Improving an antibody against the catalytic subunit of bacterial molybdopterin synthase, one mutant at a time

The target is the catalytic subunit of a bacterial molybdopterin synthase, an enzyme that helps build the molybdenum cofactor. The binder is an antibody Fv, a heavy and a light variable domain. Residues are numbered sequentially along each chain shown, not by an antibody scheme.

Target: MALKLFEVTTKPISADEVVGRLADPEVGAFTVFVGVVRNNTDGRRTLHLDYEAYPEMAEQTLAQIGAEIQERWPTVRQVAIVHRIGQQEIGETSVVIALSAAHRAELFDSLHYAIDRLKEIVPIWKKEVWTDGSVWRSEQ

Starting design, heavy and light domains: VH: EVQLQESGPGLAKPSQTLSLTCSVTGSSISSDLWNWIRKFPGNKLEYMGYIWFNGITNYNPSLKSQISITRDTSKNHYYLQLNSVTTEDTATYYCARQSLKDPSEIVWGTGTTVTVSS VL: DIVLTQSPASLPVSLGQRATISCRASKSVTDLSTKLLHWYQQKPGQPPKPLIYLASNLQSGVPARFSGSGSGTDFTLNIHPVEEEDAATYYCQHFDFKSWTFGGGTKLEIK

Every structure and every effect below was computed by a prediction model; nobody measured binding.

The site posed a mixed chemical problem. Oily and aromatic target residues (Y54, P55, M57, I121, P123, W125) sat among acidic ones (D50, E52, E56, E120). A binder had to cover the first group without leaving the polar groups of the second unsatisfied. In the starting model, heavy L33 and W52 covered the target's M57, heavy P103 and light L54 met W125, and light K98 paired its charge with E56. Each mutant below was built on the running best and compared with it.

1. The first mutant carried two heavy-chain swaps, W52V and P103V. W52, in CDR-H2, had lain across the target's M57, Q60 and T61; P103, in CDR-H3, had rested on W125. Together, W52V and P103V were predicted to weaken binding to the target, so the starting design remained the running best. The model placed neither valine reliably, so no new contacts can be read. Both swaps changed hydrophobic surface, but the pair cannot show which one mattered.

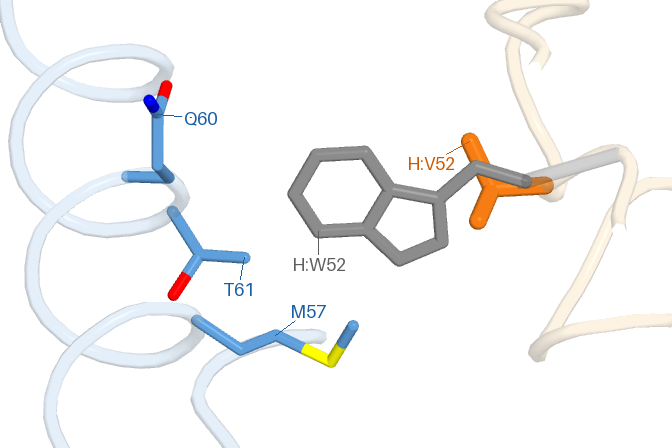
Heavy W52V laid onto the earlier pose, with the old side chain in gray, the new one in orange and the target's M57, Q60 and T61 in blue. Throughout, dashed lines are the polar contacts of just the one model drawn; the description keeps to bonds found in a majority of the models.

2. Next came heavy K101T with light S33Y. K101, in CDR-H3, had leaned on the target's E120; S33, in CDR-L1, had only grazed T10, Y51, I85 and G86. Checked in silico, the pair looked like a binder upgrade, and it became the running best. T101 touched E120 and I121, while Y33 settled against G86. Nearby, heavy F53 reached T61, light T34 reached E52, and heavy L100 exchanged P123 for I121. Tyrosine's larger aromatic surface probably helped, though the swaps were not separated.

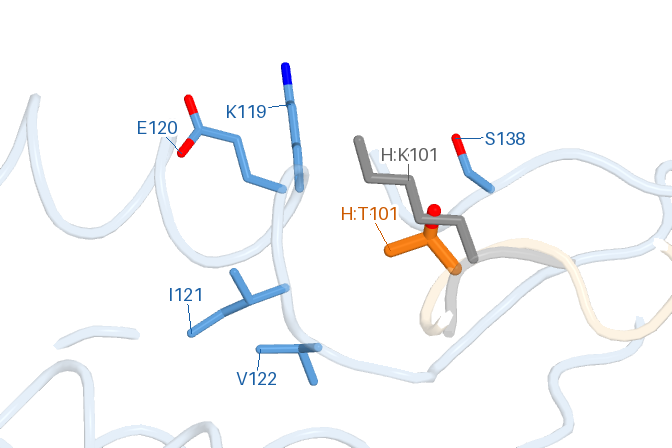
Heavy K101T beside the target's K119, E120, I121 and V122.

3. The third mutant paired heavy I29T with heavy T101K. I29, in CDR-H1, had no lasting contact with the target; T101 touched E120 and I121, and this swap restored the original lysine. In the I29T and T101K variant, recognition of the target was predicted to be poorer than in the running best, which was kept. Neither new side chain had a trustworthy position, so the contacts do not explain the drop or assign it to one swap.

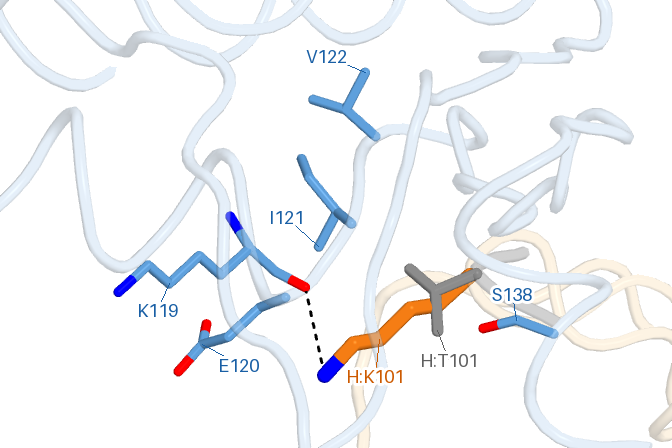
Heavy T101K beside the target's K119, E120, I121 and V122.

4. Light K98S was tried alone. K98, in CDR-L3, had formed a salt bridge with the target's E56. If K98S is tested, the prediction is that it should come out ahead of the running best, so it was carried forward. S98 made hydrogen bonds to E56 through both its backbone and its side chain, although light D96 now lay near E56 with the same negative charge. A short polar residue appears to satisfy E56 here without an opposite charge.

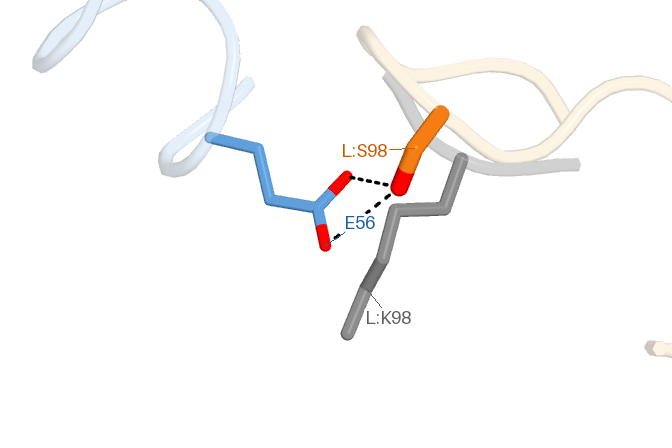
Light K98S beside the target's E56.

5. This mutant joined heavy Q98K to light A55G. Q98, in CDR-H3, had just brushed the target's Y54; A55, in CDR-L2, had no steady contact. Bearing the Q98K and A55G substitutions, the binder was predicted to bind the target more strongly, and it became the running best. K98 packed against Y54 and hydrogen-bonded to it, while heavy T101 let go of E120 and I121. G55 still touched nothing. Lysine's longer, polar-tipped side chain plausibly accounts for the new hold on Y54, but A55G may have contributed to the gain.

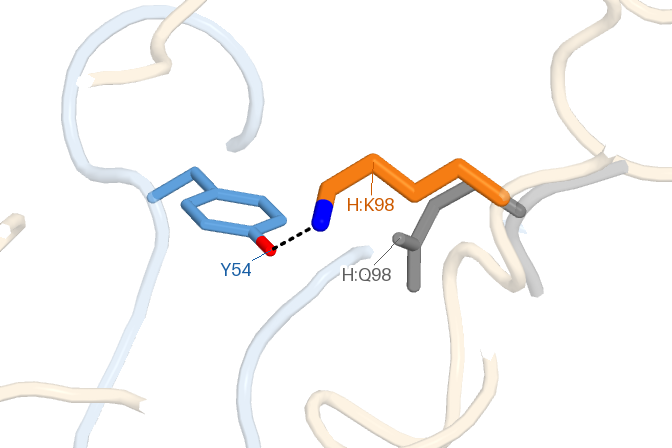
Heavy Q98K beside the target's Y54.

6. Heavy F53L and light Y33F followed. F53, in CDR-H2, had packed on the target's I121; Y33 had hydrogen-bonded to D50 and covered E52 and G86. Summary line: F53L with Y33F and predicted binding to the target. Direction: sharply downward. The running best stayed. L53 still met I121, and F33 lay on T10 and G86, but the bond to D50 was gone. Heavy L100 also lost I121 and its backbone hydrogen bond to W125, and light L36 lost P55. Phenylalanine has no hydroxyl to offer D50, a likely part of the cost, with F53L's share unknown.

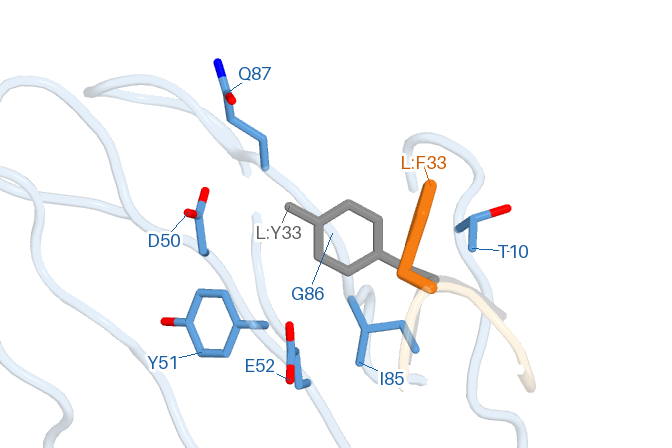
Light Y33F among the target's T10, D50, Y51, E52, I85, G86 and Q87.

7. Two light-chain swaps came next, D31P and F97A. D31, in CDR-L1, had sat against the target's P55; F97, in CDR-L3, had covered E56, M57 and Q60. D31P with F97A was predicted to strengthen binding to the target, and the pair was carried forward. P31 merely skimmed P55, and A97 kept E56 and M57 but gave up Q60. Light Y33 gained I85. Direct contact at the two edited positions shrank, so the contacts do not clearly explain the gain.

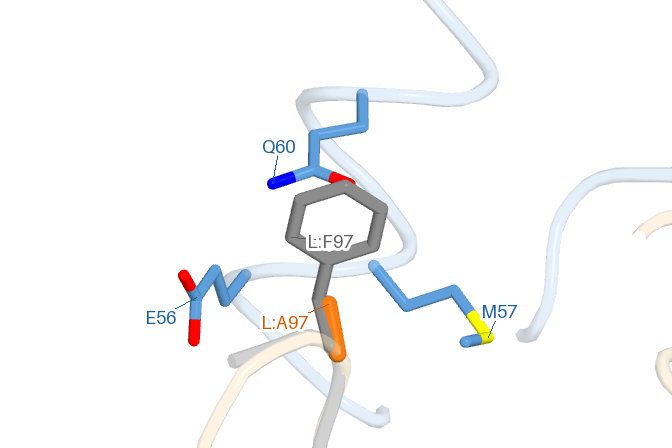
Light F97A beside the target's E56, M57 and Q60.

8. Heavy W52L was made alone, returning to the tryptophan that covered the target's M57, Q60 and T61. Checked in silico, W52L looked like a binder upgrade and became the running best. L52 touched only M57. Leucine is still hydrophobic, which suits methionine, but the narrower contact does not itself explain why the prediction improved.

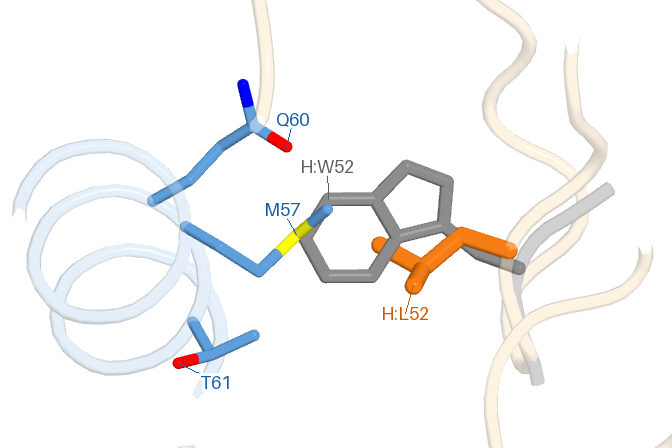
Heavy W52L beside the target's M57, Q60 and T61.

9. Light D96S tested a residue with mixed credentials. D96, in CDR-L3, packed on the target's Y54 and E56, and its side chain hydrogen-bonded to the backbone of E56 and M57, yet its charge matched that of nearby E56. In the D96S variant, recognition of the target was predicted to be poorer than in the running best, which was retained. S96 scarcely met E56. Light S98 lost its backbone bond to E56, heavy L52 lost M57, and light L36 lost P55; heavy K98 gained a hydrogen bond to Y54. The aspartate's hydrogen bonds seem to have been worth more than relief from like charge.

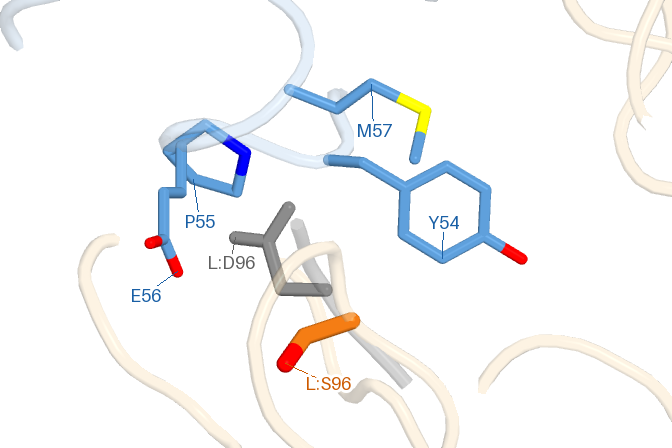
Light D96S beside the target's Y54, P55, E56 and M57.

10. Light W100R changed a CDR-L3 residue with no steady contact with the target. If W100R is tested, the prediction is that it should come out far behind the running best, which therefore stood. R100 touched no target residue either. Heavy L52 lost M57, while heavy K98 gained a hydrogen bond to Y54. Direct contacts do not explain so large a drop; exchanging a bulky aromatic for a charged side chain may have disturbed the binder itself.

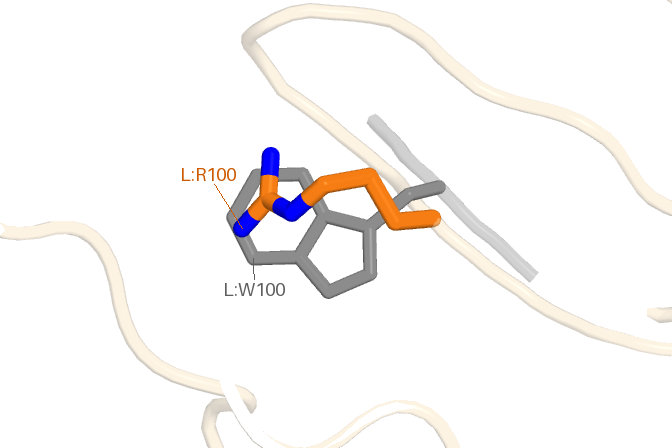
Light W100R, with no target residue close enough to be drawn.

11. This mutant combined heavy L33I and L100D. L33, in CDR-H1, had packed on the target's M57; L100, in CDR-H3, had covered I121 and P123 while its backbone hydrogen-bonded to W125. Bearing the L33I and L100D substitutions, the binder was predicted to bind the target much less strongly, and the running best was unchanged. Neither new residue was placed dependably. A charged aspartate is a poor match for the oily surface that L100 covered, a plausible cause, though L33I was not tested separately.

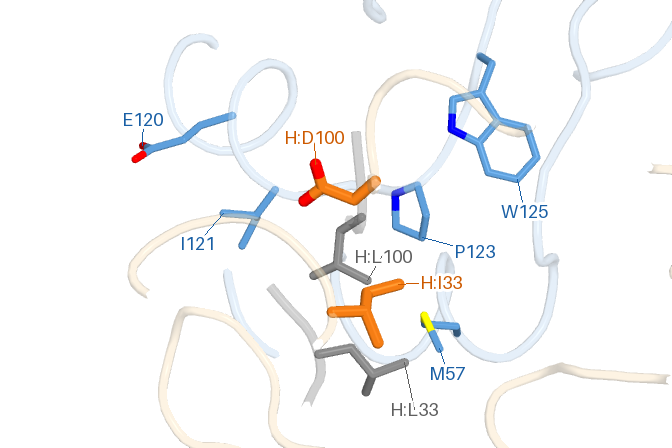
Heavy L33I and L100D beside the target's M57, E120, I121, P123 and W125.

12. Light Y33L and D96G were swapped together. Y33 had hydrogen-bonded to the target's D50 and packed on E52, I85 and G86; D96 had packed on Y54 and E56 and bonded to the backbone of E56 and M57. Summary line: Y33L with D96G and predicted binding to the target. Direction: steeply downward. The running best was kept. Neither L33 nor G96 held a steady contact. Light S98 lost its backbone bond to E56 and light L36 lost P55, while heavy K98 bonded to Y54 and light P31 met P55. Both swaps removed side chains able to hydrogen-bond, which probably hurt.

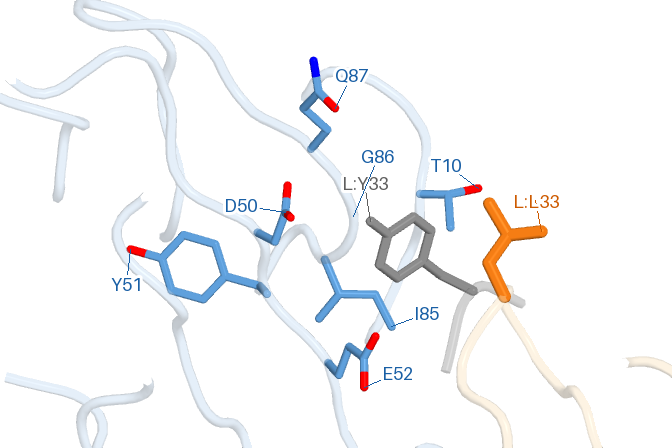
Light Y33L among the target's T10, D50, Y51, E52, I85, G86 and Q87.

13. Heavy Y50G was a single swap in CDR-H2, where Y50 had packed on the target's M57. Y50G was predicted to weaken binding to the target, so it was not carried forward. G50 touched nothing. Light A97 lost M57, heavy T101 lost E120, and light S98 lost its backbone bond to E56; heavy L100 gained M57 and heavy K98 bonded to Y54. Glycine has no side chain with which to cover M57, the simplest explanation.

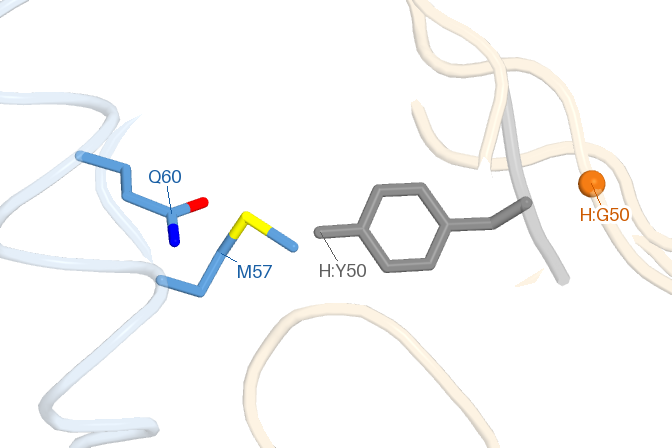
Heavy Y50G beside the target's M57 and Q60.

14. Heavy T101K returned, this time alone. In the running best, T101 packed on the target's E120. Checked in silico, T101K looked like a wash, and the running best kept its threonine. K101 packed on E120 too. The opposite charge apparently added little to a contact already present. The earlier loss with I29T therefore need not have come from this lysine, though the surrounding design had also changed.

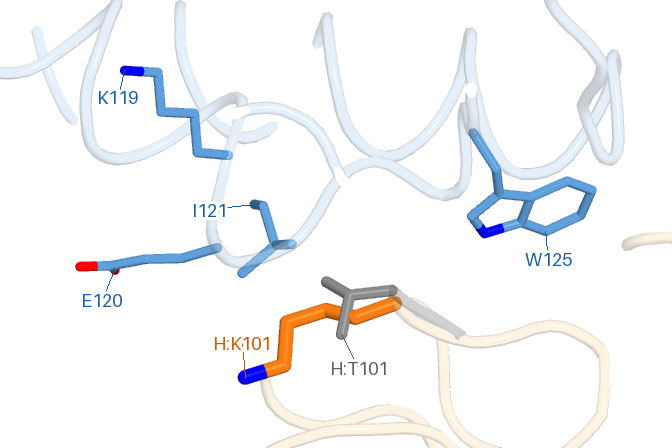
Heavy T101K beside the target's K119, E120, I121 and W125.

15. Heavy D102E and light L54E were paired around the target's W125. D102, in CDR-H3, had come only marginally near it; L54, in CDR-L2, had packed on it. In the D102E and L54E variant, recognition of the target was predicted to be far poorer than in the running best, which stayed. No new contact could be read with confidence. Replacing oily leucine with charged glutamate against tryptophan is a reasonable suspect, but D102E remains entangled with it.

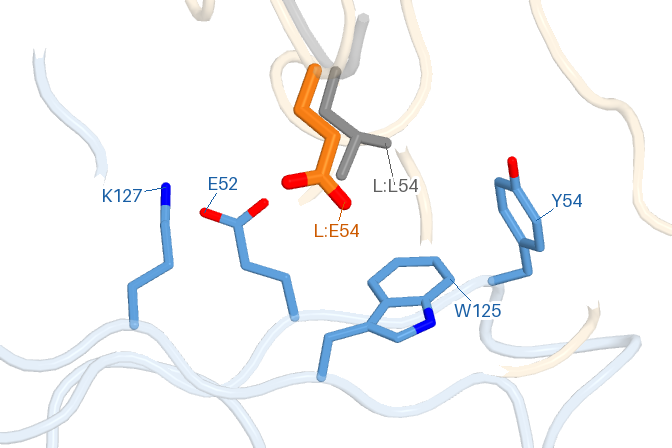
Light L54E laid onto the earlier pose, beside the target's E52, Y54, W125 and K127.

16. Heavy L100G came with light L54I. L100 had covered the target's I121 and P123 and bonded to W125 through its backbone; L54 had packed on W125. If L100G and L54I are tested together, the prediction is that they should come out far behind the running best, which held its place. Neither replacement had a reliable pose. Glycine removes the oily side chain at 100, a likely loss, while the effect of the gentler L54I is unresolved.

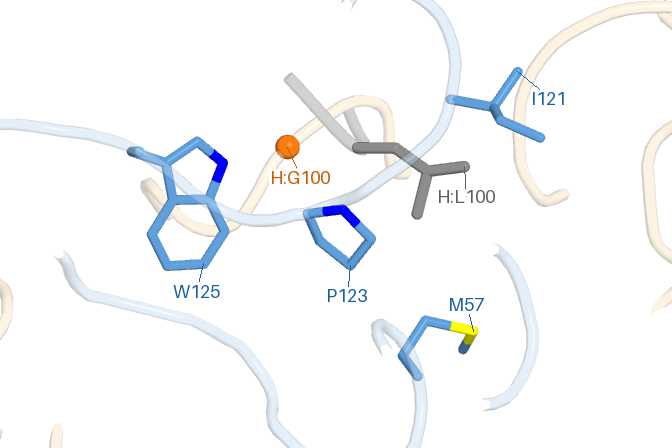
Heavy L100G laid onto the earlier pose, beside the target's M57, I121, P123 and W125.

17. Light D96S was combined with A97K. D96 had made the packing and backbone-directed bonds described above; A97 had packed on the target's E56 and M57. Bearing the D96S and A97K substitutions, the binder was predicted to bind the target much less strongly, and the running best was left as it was. K97 touched E56, M57 and Q60, but S96 only skimmed E56. Heavy L33 and light F95 both lost M57, light L36 lost P55, and heavy K98 bonded to Y54. Losing the aspartate's bonds again fits the decline; lysine's added reach and opposite charge did not compensate.

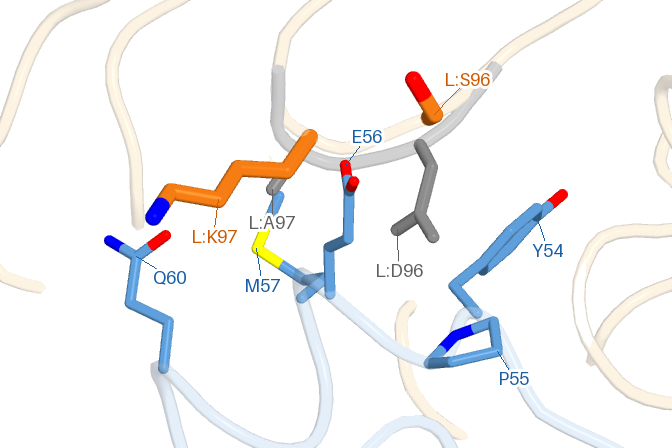
Light D96S and A97K beside the target's Y54, P55, E56, M57 and Q60.

The overall best was the mutant completed by heavy W52L. It also carried heavy Q98K and K101T, and light D31P, S33Y, A55G, F97A and K98S. Its predicted binding was far ahead of the starting design's.

Final design, heavy and light domains: VH: EVQLQESGPGLAKPSQTLSLTCSVTGSSISSDLWNWIRKFPGNKLEYMGYILFNGITNYNPSLKSQISITRDTSKNHYYLQLNSVTTEDTATYYCARKSLTDPSEIVWGTGTTVTVSS VL: DIVLTQSPASLPVSLGQRATISCRASKSVTPLYTKLLHWYQQKPGQPPKPLIYLGSNLQSGVPARFSGSGSGTDFTLNIHPVEEEDAATYYCQHFDASSWTFGGGTKLEIK

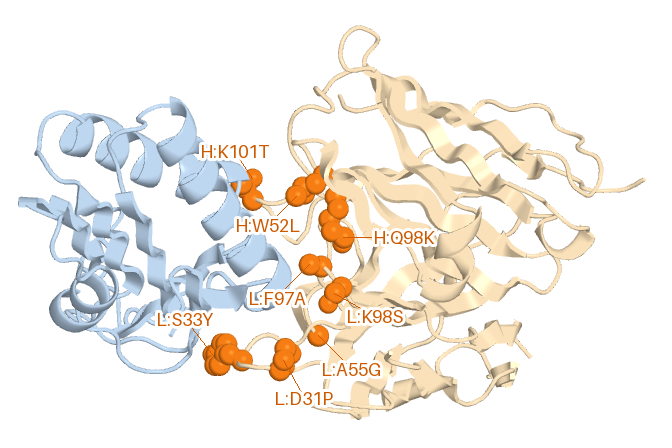
The whole final complex, with the target in pale blue, the binder in pale orange and the side chains that differ from the start as orange spheres.

What this target wants from a binder

The predictions favor a hydrophobic cover over the target's M57, with polar partners around it. Heavy Y50 deserves to stay, since glycine alone was worse. At heavy 52, leucine was favored over tryptophan; valine failed only alongside P103V, so it is not settled. Heavy L33 and light F95 also cover M57, but neither was tested by itself.

Around I121, P123 and W125, the model favors keeping heavy L100 and light L54. Aspartate and glycine at the first, and glutamate and isoleucine at the second, all appeared in much weaker mutants, but always with another swap. Charge or lost side-chain bulk is best avoided there.

The acidic stretch wants hydrogen bonds more than opposite charge. Light S98 outperformed lysine opposite E56, and light D96 earned its place through bonds to the target's backbone, despite like charge nearby. Light Y33 is favored for its bond to D50 and its packing, though every test there included a second swap. Heavy K98 suits Y54, with the same reservation. At light 97, small alanine sat in a better mutant and lysine in a much worse one, so bulk or charge there carries risk.

Heavy 101 tolerates threonine or lysine beside E120. Finally, light W100 should be left alone even though it does not touch the target: a position can matter to predicted binding without meeting the other side.